# Substitutions in a minibinder against a bacterial luciferase family protein

The target was a bacterial luciferase family protein from Pseudomonadota, possibly a single domain of it: MSYQLSVLDKCPVNEGETATDALQRVAGLAQAAERWGYRRFWLAEHHNTSGLASPSPEILIAWVLAQTKHLKVGSGGVMLQHYSPYKVAENFNLLATLAPGRVDLGVGKAPGGLPLSTKALQAAQDPDKQGTFASQLQSLDSFLQHPGHPSQDEPGLRATPLPGRTADKYLLGASTDSAALASSLGWNFCLCRTSER

The starting design was an 80-residue minibinder: MADRVDARVVEDGNIIRVYYPREQAPPPSPGANILAEPELDHPRKEILVAELQPSDDPDYVLYAVDLSDSLDEIREFLER

The site centred on two target strands. Binder strand 3 paired with the target backbone from Gln4 to Leu8, and strand 4 paired with target Phe189 and Leu191. The binder's helix lay against the target helix running through Thr176 and Ser183. Nothing was tested in the laboratory: all structures and effects on binding were computed.

Each design was made from, and compared with, the best design so far, termed the baseline.

## Design 1: A32Y and S68A

With A32Y and S68A together, the design was predicted to bind better and became the baseline. On binder strand 3, Ala32 had only grazed target Leu8 and Asp9. Tyr32 rested against target Asp9, Pro12 and Leu29 and hydrogen-bonded to target Arg25, a mixed surface plausibly suited to a ring with a polar tip. In a binder loop, Ser68 had made no lasting contact, and Ala68 merely brushed target Arg193. The contacts pointed to the tyrosine, but this design did not separate the two contributions.

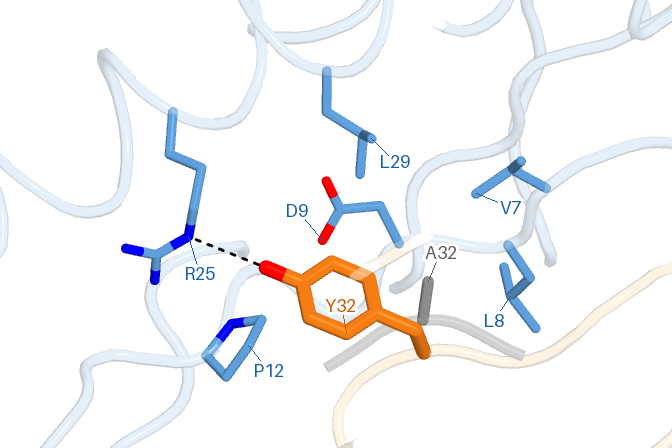
A32Y beside target Asp9, Pro12, Arg25 and Leu29, with the old side chain gray, the new one orange and target residues blue. Dashes in these pictures mark polar contacts in a single prediction; the description keeps to bonds found in a majority of the models.

## Design 2: V18I

V18I was predicted to be tolerated, leaving the baseline unchanged. Valine and isoleucine both lay against target Leu5 from binder strand 2, so the extra carbon found no new partner.

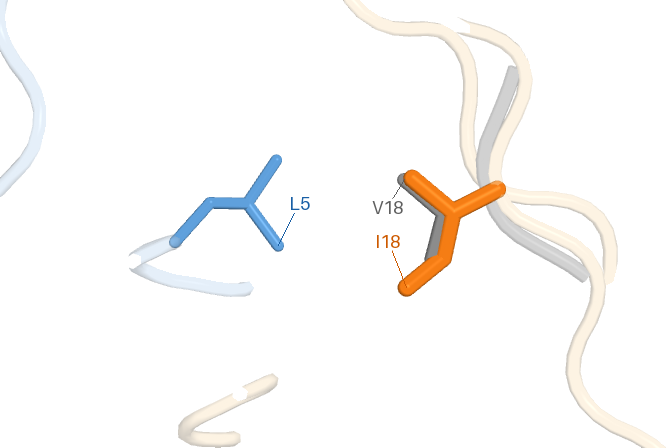
V18I next to target Leu5.

## Design 3: E73V

E73V was predicted to be advantageous and was carried forward. In the binder helix, Glu73 had scarcely reached target Thr176, whereas Val73 nestled among target Ala174, Ser175, Thr176, Phe189 and Leu191. This uncharged, partly hydrophobic patch probably suited a nonpolar side chain better than a carboxylate. Neighbouring contacts also shifted: binder Ile74 left target Ser175, Thr176 and Ala179 and joined binder Ser70 against target Leu191, while binder Glu76 met target Thr176.

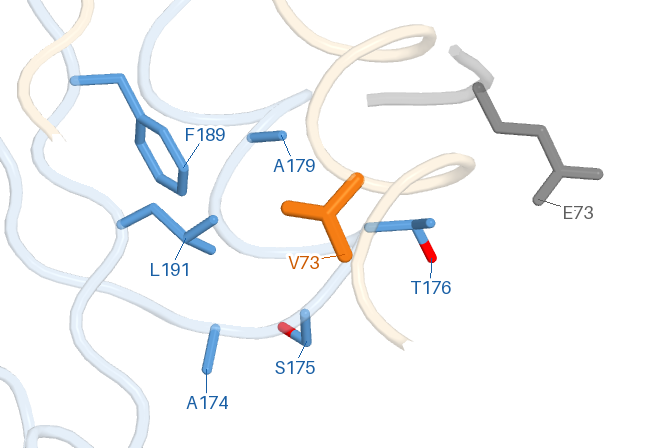
E73V among target Ala174, Ser175, Thr176, Phe189 and Leu191, with the old binder superimposed on the new pose.

## Design 4: E37Y

The E37Y design was predicted to bind far worse and was set aside. On binder strand 3, Glu37 had formed salt bridges with target Arg39 and Arg40. Tyrosine preserved the backbone hydrogen bond and packing with target Gln4 but lost those bridges. Removing the charge while placing a bulky ring beside the arginines may have caused the penalty, although this substitution could not distinguish the two effects.

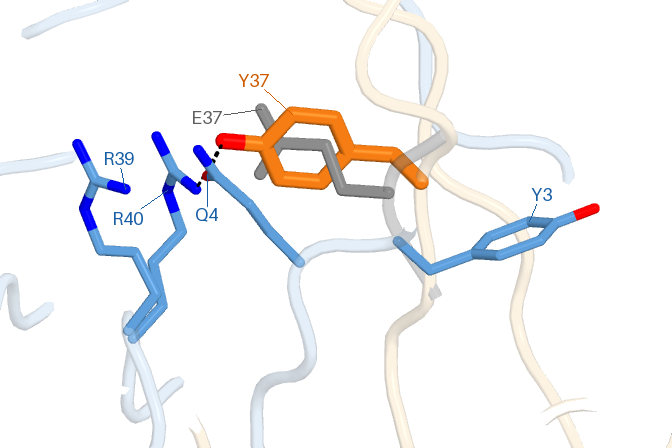
E37Y near target Gln4, Arg39 and Arg40.

## Design 5: L35K

L35K was predicted to be damaging and was not retained. Binder Leu35, on strand 3, had sat against target Ser6, Val7, Leu8 and Trp42. Lysine kept the backbone pairing and gained a salt bridge to target Glu196, but lost contact with target Val7; binder Asn33 also lost its hydrogen bond to target Lys10. The new bridge apparently failed to repay the cost of bringing a charge into largely hydrophobic surroundings.

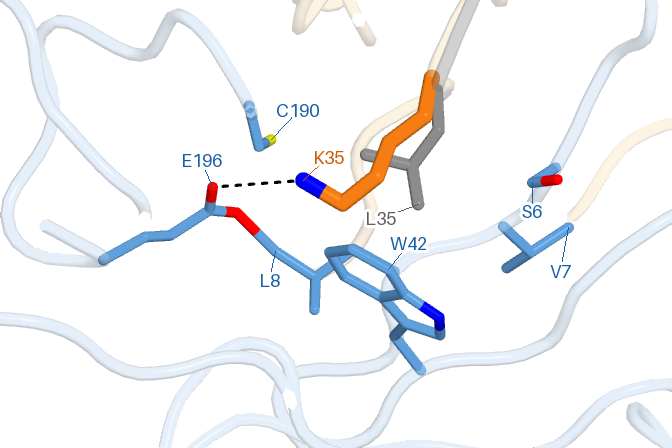
L35K with target Ser6, Val7, Leu8, Trp42 and Glu196.

## Design 6: N33R

Predicted binding changed little with N33R, and the baseline stood. Both residues packed and paired backbones with target Leu8 from binder strand 3. Arginine replaced a hydrogen bond to target Lys10 with a close approach of like charges. Binder Pro30 also lost its bond to that lysine, while binder Ser70 gained one to target Arg193. These contacts did not clearly explain the neutral outcome.

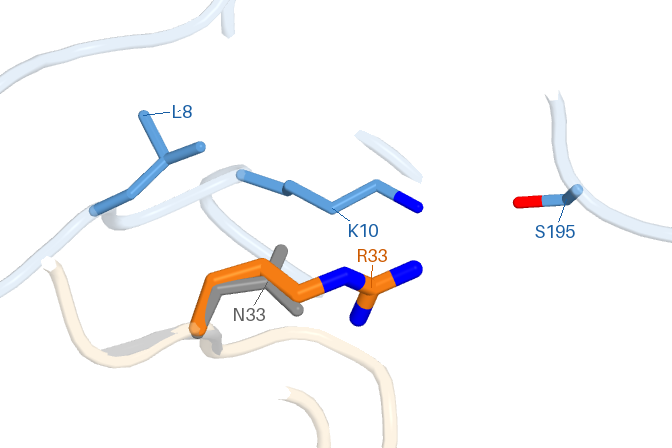
N33R alongside target Leu8 and Lys10.

## Design 7: I16V and E76K

The pair I16V and E76K was predicted to be tolerated but was not carried forward. On binder strand 2, the shorter Val16 still reached target Tyr3. In the binder helix, Lys76 lay against target Thr176, Ala179 and Ala180 as glutamate had, suggesting that this contact used the aliphatic stem more than the charge.

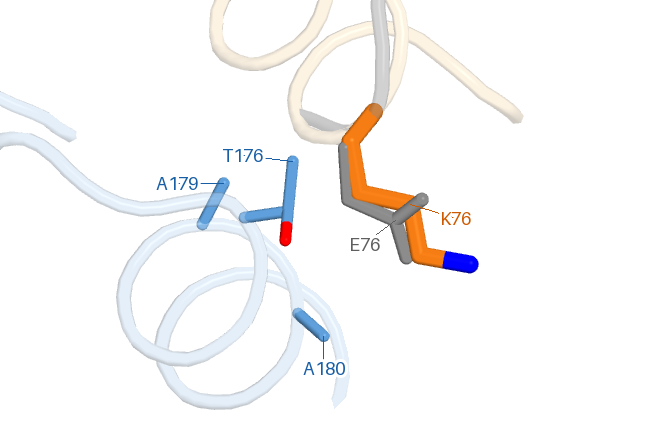
E76K facing target Thr176, Ala179 and Ala180.

## Design 8: Y32Q

With Y32Q, the design was predicted to bind worse, so binder Tyr32 stayed. Glutamine still touched target Asp9 and Pro12 and hydrogen-bonded to the former, but no longer reached target Leu29 or Arg25. Nearby, binder Pro30 and Asn33 lost their hydrogen bonds to target Lys10. The aromatic ring probably both spanned this patch and steadied the adjoining binder segment.

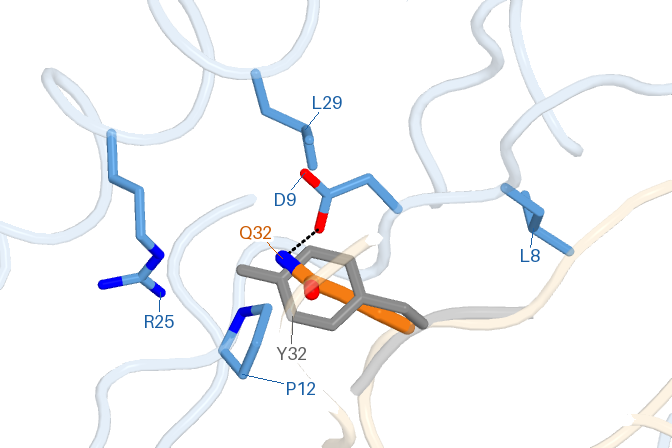
Y32Q beside target Asp9, Pro12, Arg25 and Leu29.

## Design 9: Y20I

Y20I gave a design predicted to bind better, which became the baseline. On binder strand 2, Tyr20 had contacted target Leu5 and Tyr38, whereas Ile20 met only the latter. Elsewhere, binder Asp66 gained a backbone hydrogen bond to target Arg193, while binder Pro26 parted from target Val7 and binder Asn33 from target Lys10. The contacts offered no clear explanation, though isoleucine's preference for strands may have helped.

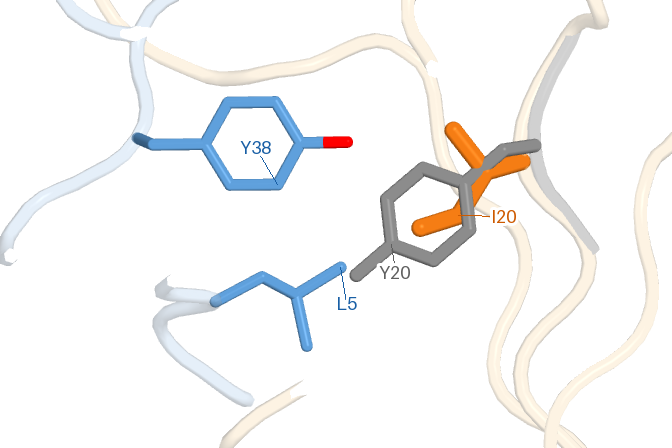
Y20I near target Leu5 and Tyr38.

## Design 10: E37L and V73I

Combined, E37L and V73I were predicted to be neutral, and neither was kept. Binder Ile73 touched the same target residues as valine had. Binder Leu37 remained paired with target Gln4 but gave up the salt bridges to target Arg39 and Arg40. Losing those bridges was therefore not always costly overall: leucine may have fitted where tyrosine did not, or V73I may have offset a loss.

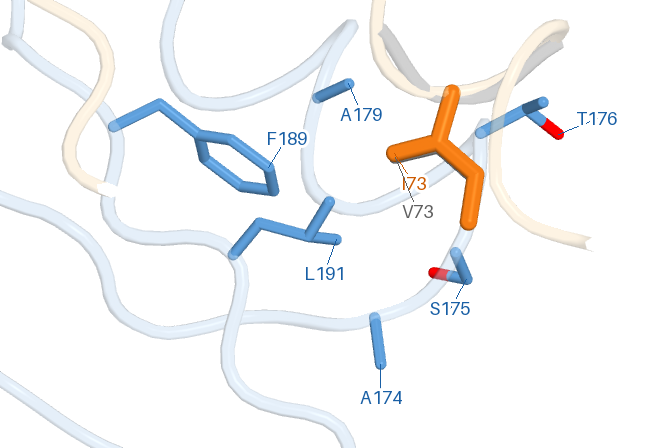
V73I among target Ala174, Ser175, Thr176, Phe189 and Leu191.

## Design 11: V5P

The V5P design was predicted to bind about as well as the baseline and did not replace it. In the binder's N-terminal loop, Val5 had made a backbone hydrogen bond with target Trp36. Proline, which lacks an amide hydrogen, lost that bond but stayed against target Leu5 and Tyr38 and added target Gly37, perhaps in compensation.

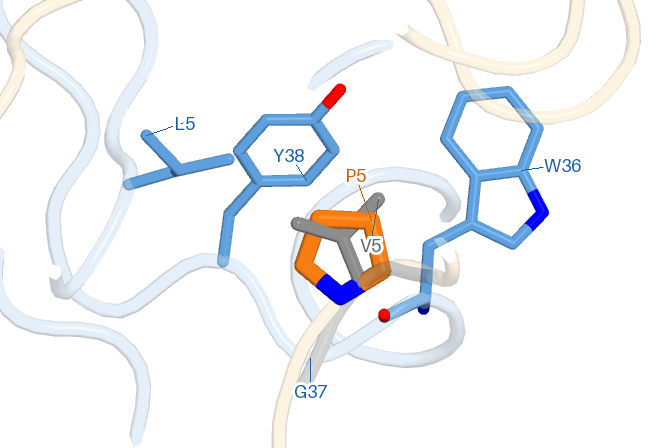
V5P with target Leu5, Trp36, Gly37 and Tyr38.

## Design 12: E11P and I47L

E11P with I47L left predicted binding much the same, and the baseline was retained. On binder strand 1, Pro11 lost the hydrogen bond and packing that glutamate had made with target Tyr3, suggesting that these were dispensable. On binder strand 4, Leu47 preserved both the backbone pairing and the contacts with target Trp42, Tyr170 and Cys190.

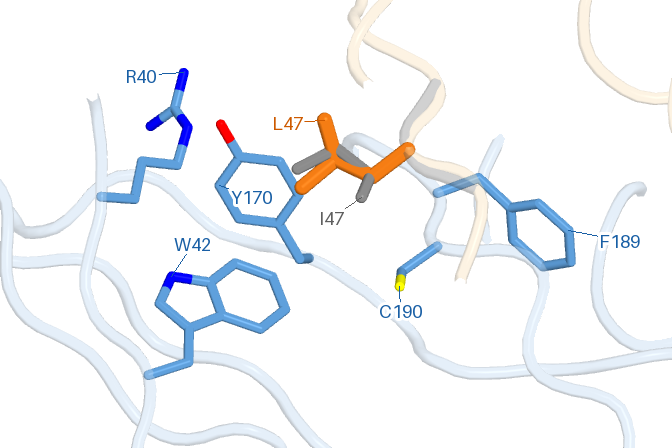
I47L against target Trp42, Tyr170 and Cys190.

## Design 13: I47V

I47V was predicted to be tolerated, without displacing the baseline. The smaller binder residue no longer reached target Trp42 but still met target Tyr170 and Cys190 and paired with target Phe189 and Leu191. The exact aliphatic shape seemed to matter little here.

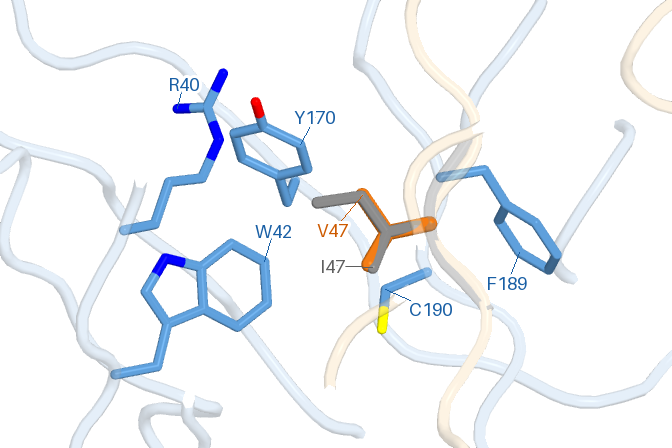
I47V near target Trp42, Tyr170 and Cys190.

## Design 14: R44Y

For R44Y, no appreciable change in binding was predicted, and arginine stayed. From a binder loop, Arg44 had lain against target Ser183, Gly186 and Trp187, hydrogen-bonding to the serine and to the tryptophan's backbone. Tyrosine touched only target Gly186, so the lost interactions may have contributed little net energy.

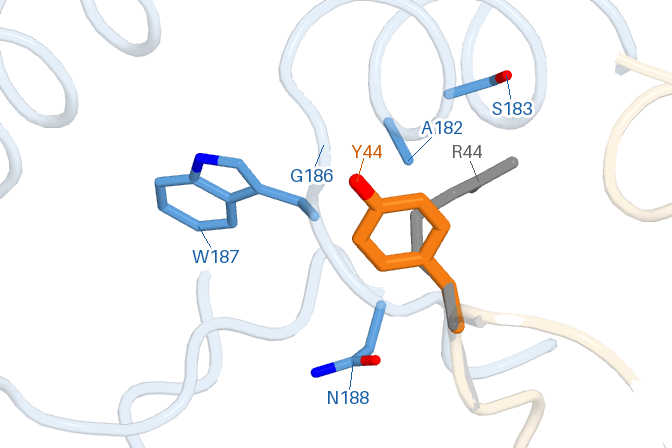
R44Y beside target Ser183, Gly186 and Trp187.

## Design 15: E11D

E11D was predicted to be neutral and was not adopted. The shorter binder Asp11 kept the hydrogen bond to target Tyr3 but lost the packing, consistent with a permissive position.

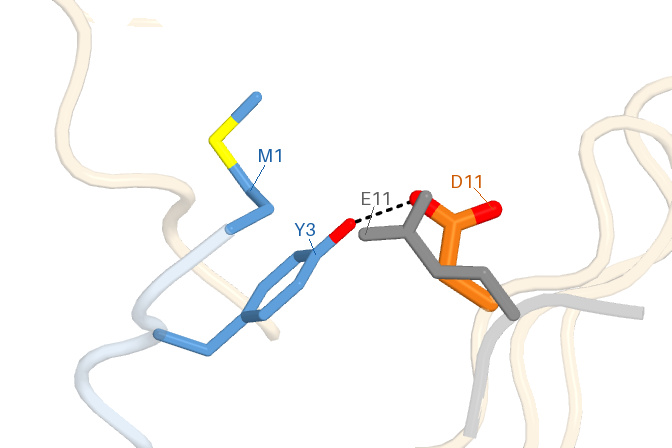
E11D next to target Met1 and Tyr3.

## The design carrying Y20I, A32Y, S68A and E73V

Design 9 was the best overall, with a confidently modelled interface, and was predicted to bind far better than the start: MADRVDARVVEDGNIIRVYIPREQAPPPSPGYNILAEPELDHPRKEILVAELQPSDDPDYVLYAVDLADSLDVIREFLER

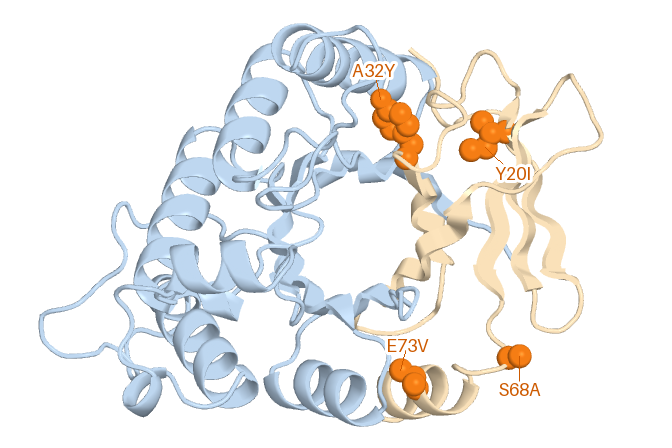
The final complex, with the target pale blue, the binder pale orange and the side chains changed by Y20I, A32Y, S68A and E73V as orange spheres.

The predictions favored a binder that paired strands 3 and 4 with the target backbone and covered the adjacent nonpolar surfaces. The clearest preferences were tyrosine at binder position 32, reaching target Arg25 and Leu29; leucine at 35, against target Val7 and Trp42; and a branched hydrophobic residue at 73, against target Phe189 and Leu191. Isoleucine was preferred to tyrosine at binder position 20. Glutamate at 37 complemented target Arg39 and Arg40, although leucine was tolerated alongside V73I.

Binder position 47 accepted each aliphatic residue tried, and the substitutions at 5, 11, 16, 18, 33, 44 and 76 made little predicted difference, some tested only in pairs. The predictions argued against charge at binder positions 35 and 73, glutamine at 32 and, most strongly, tyrosine at 37.